# Nanobody mutants against a stress responsive A/B barrel domain protein

The target is a stress responsive A/B barrel domain protein from [Eubacterium] brachy.

Target sequence: MLEHIVMWQMNDDLENVEIVKNLIKERVEALDGVVPDVRKIEVMKDMAETSTHDIAIFVHVEDEKALERYLRHEAHVEVSEKFIKPYTKNRVCIDFKIKPSGNRFYNQ

Starting nanobody, numbered sequentially along the chain: EVQLVESGGGLVQTGDSLRLSCAASGSITGVKNMAWFRQAPGKQRELVARVWFLGQLNYADFAKVRFTISRDTAKQTVYLQMSSLRPEDTAVYYCAVRTVAWTYWGQGTQVTVSS

Predicted complex (target, then binder):
Amino acid sequence: MLEHIVMWQMNDDLENVEIVKNLIKERVEALDGVVPDVRKIEVMKDMAETSTHDIAIFVHVEDEKALERYLRHEAHVEVSEKFIKPYTKNRVCIDFKIKPSGNRFYNQ
Amino acid sequence: EVQLVESGGGLVQTGDSLRLSCAASGSITGVKNMAWFRQAPGKQRELVARVWFLGQLNYADFAKVRFTISRDTAKQTVYLQMSSLRPEDTAVYYCAVRTVAWTYWGQGTQVTVSS
């Protein structure tokens, strides 16, 4: 299984950052049950002060082909174009292999 | 209501130095970074420099050599030391404080660099 993690900074011109992050969380997490390849999806928005980024999306998919189908899915594309790209910058991404259970950590 | 108050702007000659200061009027919690931006007439506002919570620095290319950002976290104050000023540095300079939820902006201070 793969974990797909994407992080952004919010645009500097946004005054009410919290409202925009709440909207992104709502629309992104709604992809669960809409995009078949999504095994788990979660948005983290309540960052510690030490973070250089403002919002993160965590997605579990079966493999690299499932990830490609997820990224190209019309529902995902719409959410990205309408609710993410207009308000965000400096996208970073990591994709890494995880156990079939979805566990990242040894003694969990 | 918290306000950011910039000071230290003015009219100077090419080659002069200026030190800008920005202080918060009240307590701000959850500060992730403090930054200086500038906006010249007819141009978009652009980042000059940023300091993050753990002290990491970002500078625009035009600022890397000539400008230095610093802060006093106890006083909730951010500074911009500008050296070797040029006419193209003429702009309104804004400070900004970004929290996890909100961005606070100052009203700006004019810097004018004459030939």
């Amino acid at each position: 299984m793969l974990e797909h993690i994407v992080m952004w900074q919010m645009n500097d011109d946004l005054e009410n950052v919290e409202i925009v992050k709440n909207l992104i969380k709502e629309r992104v997490e709604a992809l669960d049950g809409v995009v078949p390849d999504v095994r788990k999806i979660e948005v983290m928005k309540d960052m510690a002060e030490t973070s250089t980024h403002d919002i993160a999306i965590f997605v579990h998919v079966e493999d690299e082909k499932a990830l490609e189908r997820y990224l190209r899915h019309e529902a995902h594309v719409e959410v990205s174009e309408k609710f993410i790209k207009p308000y965000t910058k400096n996208r970073v991404c990591i994709d890494f292999k995880i156990k079939p259970s979805g566990n990242r950590f040894y003694n969990q | 209501e918290v306000q950011l108050v910039e000071s230290g702007g003015g009219l100077v000659q090419t080659g002069d130095s200026l030190r800008l200061s920005c202080a918060a009027s009240g307590s701000i919690t959850g500060v992730k970074n403090m930054a200086w931006f500038r906006q010249a007439p007819g141009k978009q506002r652009e980042l000059v420099a940023r300091v993050w919570f753990l002290g990491q620095l970002n500078y625009a290319d035009f600022a890397k050599v000539r400008f230095t950002i610093s802060r006093d976290t106890a006083k909730q104050t951010v500074y911009l030391q500008m050296s070797s000023l040029r006419p193209e540095d003429t702009a309104v300079y804004y400070c900004a404080v970004r929290t996890v939820a909100w961005t606070y902006w100052g009203q700006g201070t004019q810097v004018t660099v004459s030939s």

All structures and binding outcomes here come from computation rather than measurement.

## Mutant 1

Problem: Binder V31, in CDR1, only grazes target E49. What does V31I do?

Solution: Predicted binding is essentially unchanged, and the parent stays. Isoleucine also just brushes E49, so its extra carbon apparently finds little to grip.

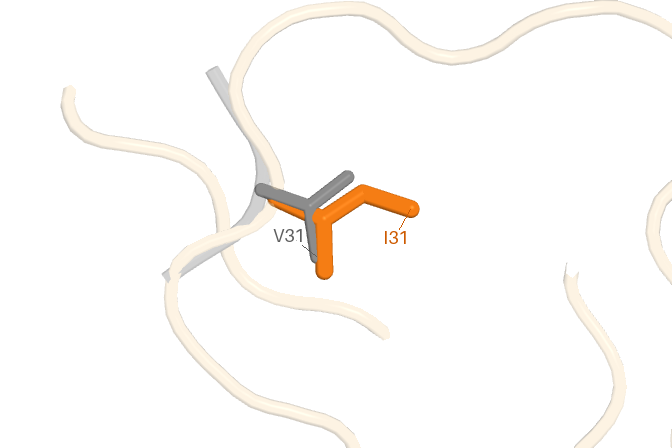
V31I has no target residue near enough to draw; close-ups show old side chains gray, new ones orange and target residues blue. Each close-up shows one of several predicted models, with close polar atoms joined by dashes; the text goes by what most predictions agree on, which may be fewer bonds.

## Mutant 2

Problem: Binder G30 hydrogen-bonds through its backbone to target E49, W52 in CDR2 rests on target T52, and A101 in CDR3 pairs backbones with target V17 and E18. How do G30N, W52Y and A101Y fare together?

Solution: Predicted affinity is far lower. No reliable binding arrangement emerges, and no single replacement can be blamed.

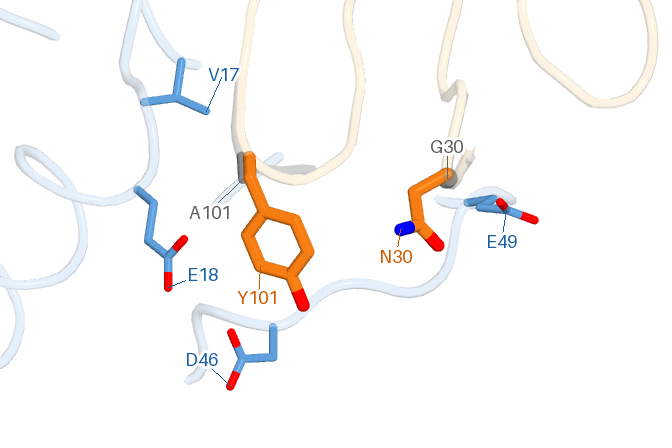
A101Y and G30N with target V17, E18, D46 and E49.

## Mutant 3

Problem: Binder R50 forms a salt bridge with target D12, near the like-charged target K89. Binder L54 lies against target T50, and W102 against target E15 and N16. What follows from R50S, L54M and W102F?

Solution: Predicted binding is much weaker, and the placement is uncertain. Losing the salt bridge and shrinking the aromatic ring could both contribute.

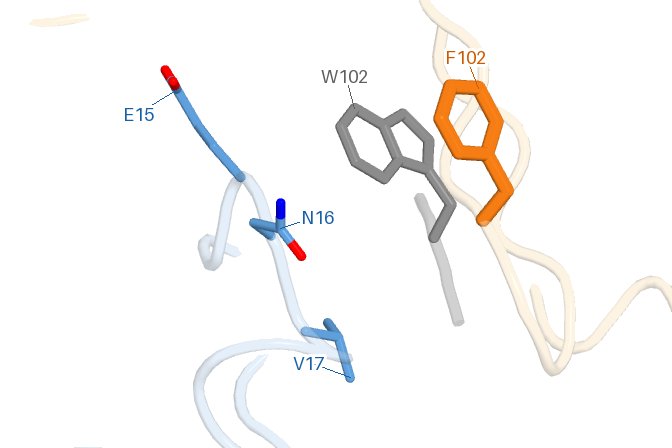
W102F with target E15, N16 and V17.

## Mutant 4

Problem: The backbone of binder T103 bonds to that of target E15, and T103 also hydrogen-bonds to target L14's backbone. What if T103D joins L54V, at target T50, and A101L, at target V17 and E18?

Solution: Predicted affinity drops steeply, leaving no trustworthy model. Aspartate may be unwelcome near acidic target D12 and E15, though its effect is not isolated.

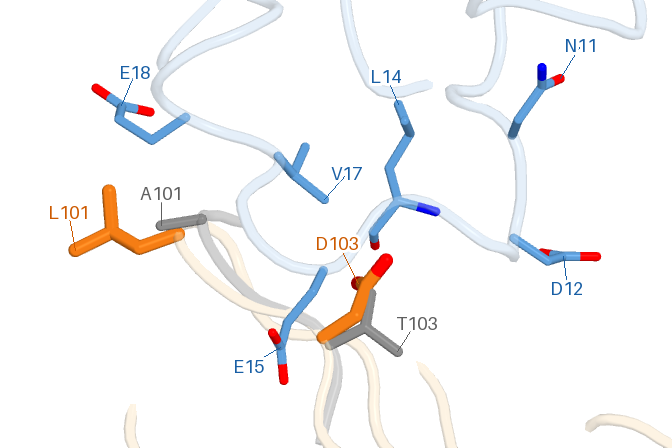
A101L and T103D on the parent's pose, with target D12, L14, E15, V17 and E18.

## Mutant 5

Problem: Binder V31 and Q56 skim target E49 and T52, respectively, while L54 contacts target T50. What do V31I, L54V and Q56F do?

Solution: The complex becomes uncertain, with far weaker predicted binding. V31I is neutral alone, so suspicion falls on the CDR2 replacements or the combination.

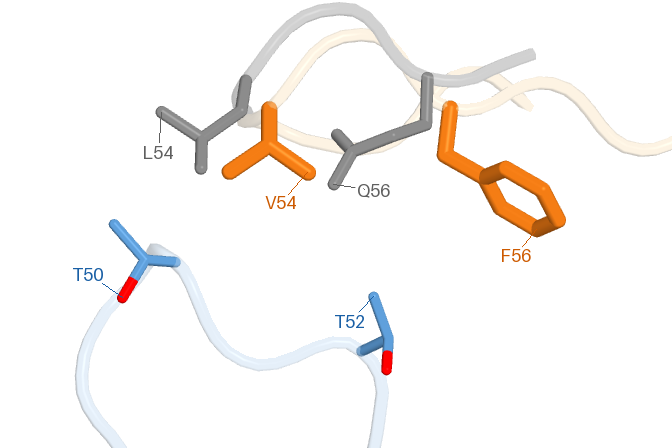
L54V and Q56F with target T50 and T52.

## Mutant 6

Problem: Binder K32 lies along target E49 and S51, bonds to target H53's backbone and forms a salt bridge with target D54. How does K32M fare alongside W52Y, at target T52, and A101Y, at target V17 and E18?

Solution: Predicted binding is stronger, and this mutant becomes the parent. Binder M32 gives up lysine's polar bonds but nestles against target M47, E49 and S51. Both tyrosines keep the old contacts: Y52 adds a hydrogen bond to target Q9, while Y101 leans on target E18 and hydrogen-bonds to target D46.

Elsewhere, binder V100 gains contact with target D46, and binder R98 loses its bond to target D12's backbone. The new packing and hydroxyl bonds plausibly outweigh the losses, but mutant 2 shows that the tyrosines guarantee nothing.

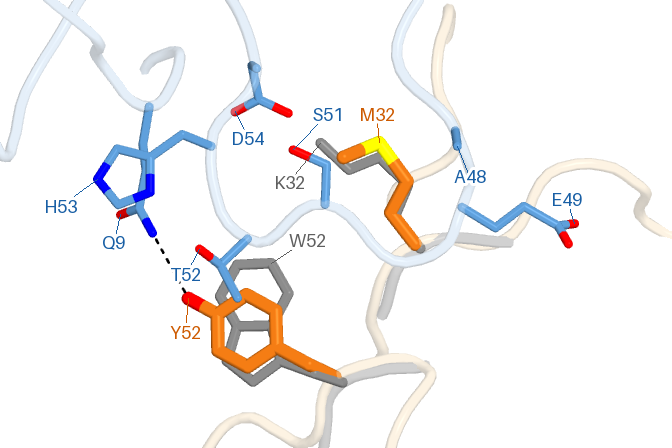
K32M and W52Y with target Q9, E49, S51, T52, H53 and D54.

## Mutant 7

Problem: Binder F53, in CDR2, covers target E49 and T50. Does F53Y change anything?

Solution: Predicted affinity holds about level, so F53 stays. Tyrosine covers the same residues, and its hydroxyl seems to find no partner.

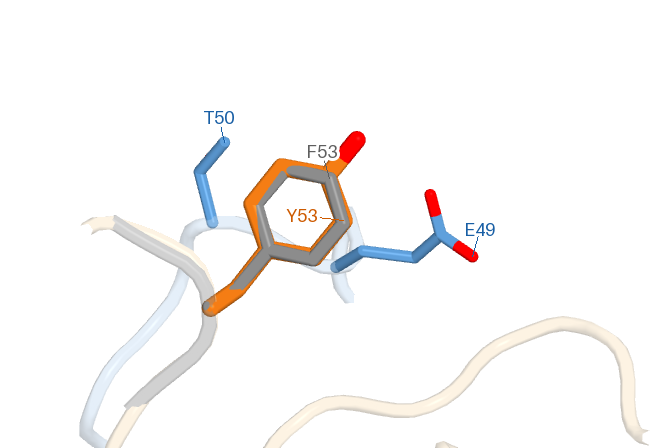
F53Y with target E49 and T50.

## Mutant 8

Problem: Binder T103 hydrogen-bonds to the main chain of target L14 and E15. What does T103Y do?

Solution: Much weaker binding is predicted, with no dependable placement. The ring is probably too large for a position so close to the target's backbone.

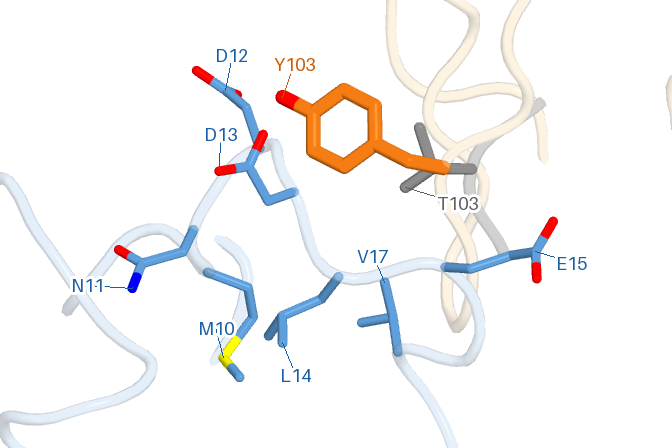
T103Y overlaid on the parent's pose, with target D12, L14, E15 and V17.

## Mutant 9

Problem: In the current parent, binder V31's backbone hydrogen-bonds to target E49. What is the effect of V31R?

Solution: Predicted affinity falls sharply, and the geometry is unresolved despite the acidic neighbor. Since isoleucine is tolerated in the starting design, arginine's length or charge may disturb CDR1.

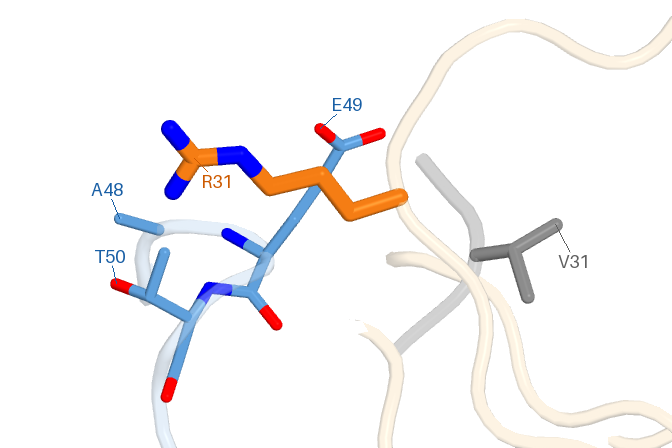
V31R on the parent's pose, with target A48, E49 and T50.

## Mutant 10

Problem: Binder R98, in CDR3, bonds to target N11's backbone, touches target V17 and forms a salt bridge with target D54. What happens with R98D?

Solution: Predicted binding is far weaker, and no convincing complex forms. Aspartate likely cannot span these partners, and its charge would repel target D54.

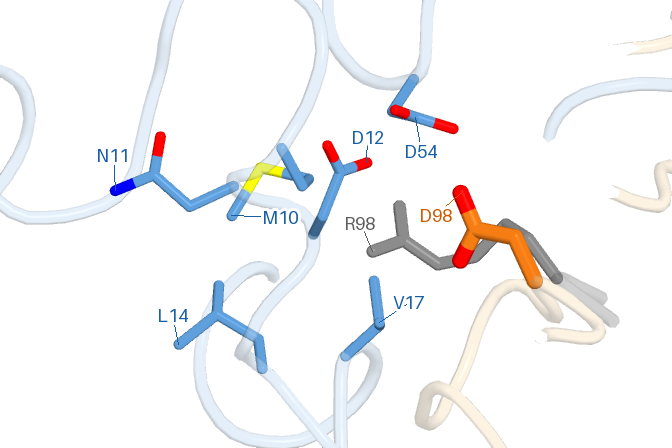
R98D on the parent's pose, with target N11, D12, V17 and D54.

## Mutant 11

Problem: Binder G30 and V31 bond through their backbones to target E49, while Y52 engages target Q9 and T52. How do G30S, V31I and Y52L fare?

Solution: Predicted affinity is much lower, and the docking is doubtful. Leucine lacks a hydroxyl for target Q9, one possible cause among these changes.

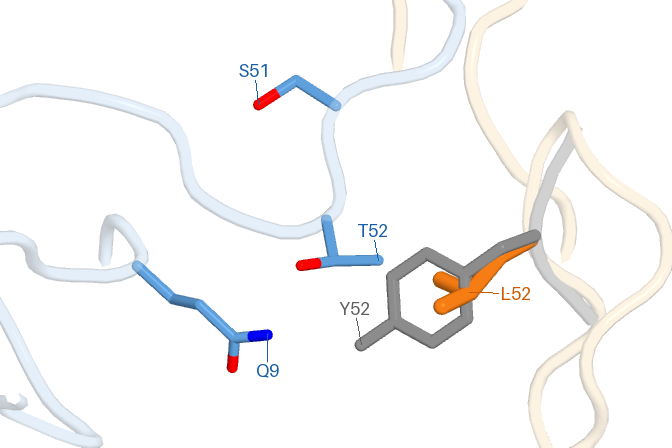
Y52L on the parent's pose, with target Q9, S51 and T52.

## Mutant 12

Problem: Binder V100 touches target D46, and its backbone bonds to target K21. What does V100L do together with L54R, at target T50, and T103V, at target L14 and E15?

Solution: Predicted binding weakens greatly, without a credible arrangement. Valine matches threonine's size but lacks its hydroxyl, which may matter, although the other replacements could be responsible.

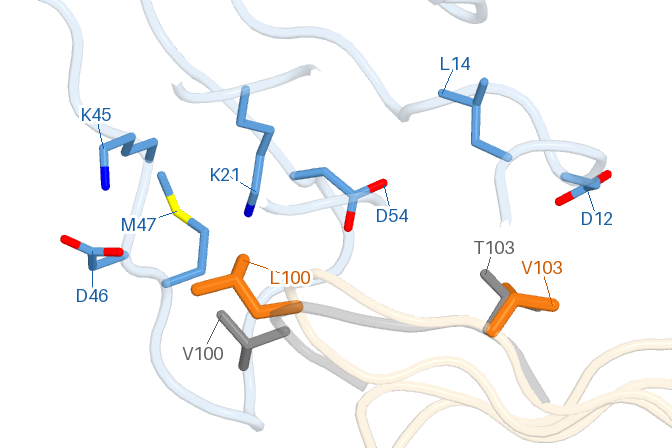
V100L and T103V on the parent's pose, with target L14, K21, D46 and M47.

## Mutant 13

Problem: What does V100L do alone, at the binder position contacting target K21 and D46?

Solution: Predicted affinity is far lower. Leucine contacts target D46 and M47, but the backbone bond to target K21 disappears, perhaps because the longer side chain displaces CDR3. This replacement could suffice to explain mutant 12.

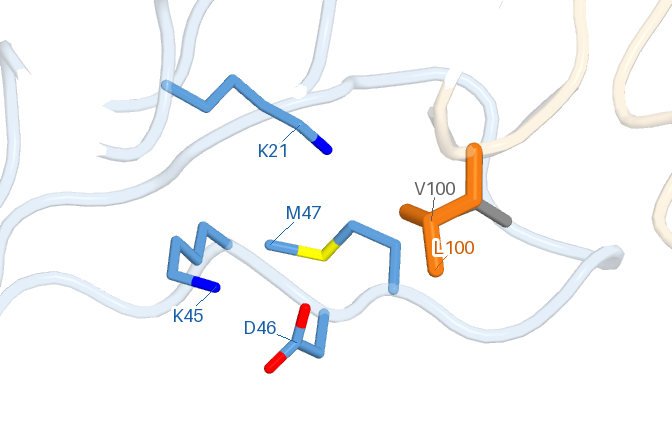
V100L with target K21, K45, D46 and M47.

## Mutant 14

Problem: Binder R50 pairs with target D12, F53 covers target E49 and T50, and L54 also meets T50. What comes of R50E, F53W and L54I?

Solution: Binding is predicted to be much weaker, and the nanobody's position is unclear. Glutamate might suit target K89 but would repel target D12; the reshaped hydrophobic side chains may also contribute.

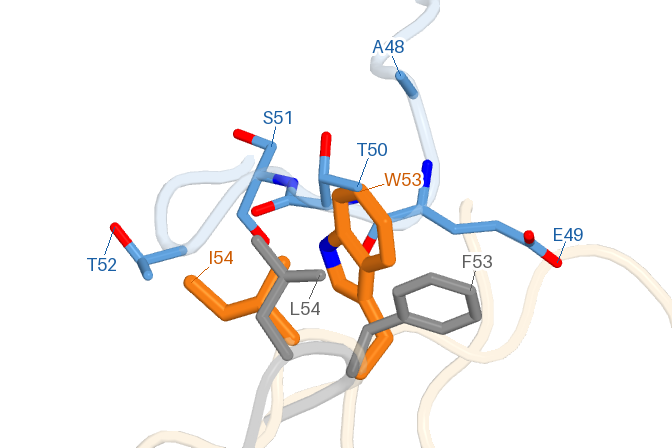
F53W and L54I on the parent's pose, with target E49, T50, S51 and T52.

## Mutant 15

Problem: Binder G30 reaches target E49 through a backbone hydrogen bond. What does G30N do alone?

Solution: Predicted affinity is higher, making this the new parent. Asparagine keeps the same bond, so the contacts do not explain the gain.

This sequence differs from mutant 2 only by K32M. With N30 and both tyrosines present, methionine therefore gives much stronger predicted binding than lysine.

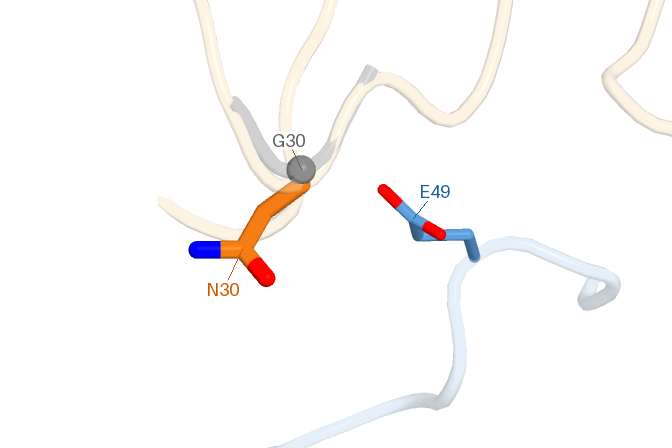
G30N with target E49.

## Mutant 16

Problem: Binder R50 bridges to target D12, close to target K89. How does R50K compare?

Solution: Predicted binding is weaker, so R50 stays. Lysine keeps both the salt bridge and the like-charged neighbor, while binder Y101 loses its bond to target D46. Arginine's broader, longer side chain may hold the interface in better register.

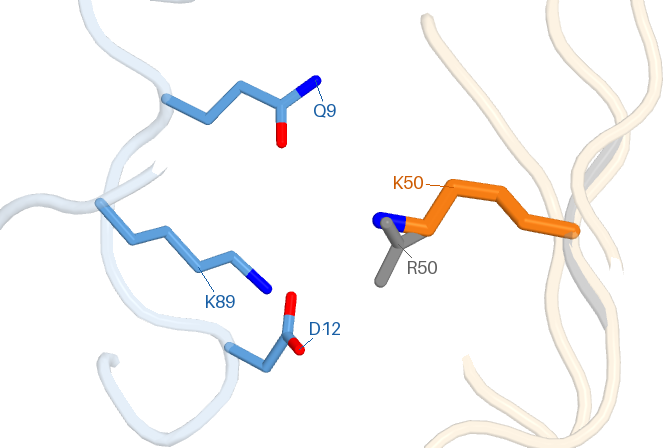
R50K with target Q9, D12 and K89.

## What the predictions favor

The best design is mutant 15, carrying G30N, K32M, W52Y and A101Y. Its predicted binding is far stronger than the starting nanobody's, and its modelled interface is moderately confident.

Final sequence: EVQLVESGGGLVQTGDSLRLSCAASGSITNVMNMAWFRQAPGKQRELVARVYFLGQLNYADFAKVRFTISRDTAKQTVYLQMSSLRPEDTAVYYCAVRTVYWTYWGQGTQVTVSS

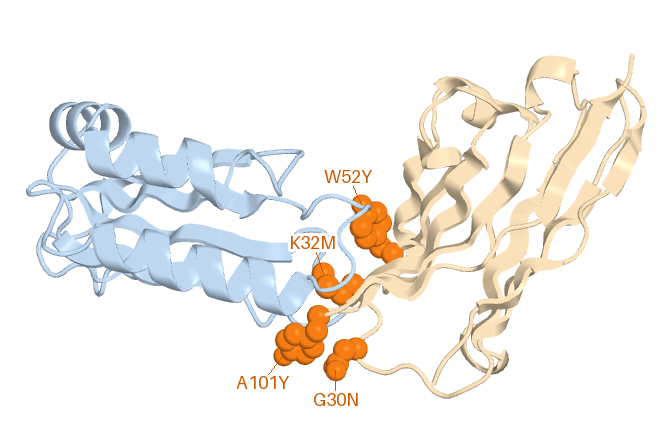
The final complex, with the target pale blue, the binder pale orange and the changed side chains as orange spheres.

Along the target's E49–T52 loop, the predictions favor binder N30, a modest hydrophobic residue at 31, methionine at 32, and phenylalanine or tyrosine at 53. Binder L54 is worth keeping, though it is never changed alone. Tyrosines at binder 52 and 101 offer packing plus hydrogen bonds to target Q9 and D46, with support only in combination.

The target's acidic D12 and D54 suit arginines at binder 50 and 98, respectively. Around target L14–K21, the models favor CDR3 backbone bonds, with compact V100 and T103 flanking aromatic Y101 and W102.

The predictions argue against extra bulk at binder 100 or 103, arginine at 31, aspartate at 98, lysine at 50, and lysine at 32 in the final background.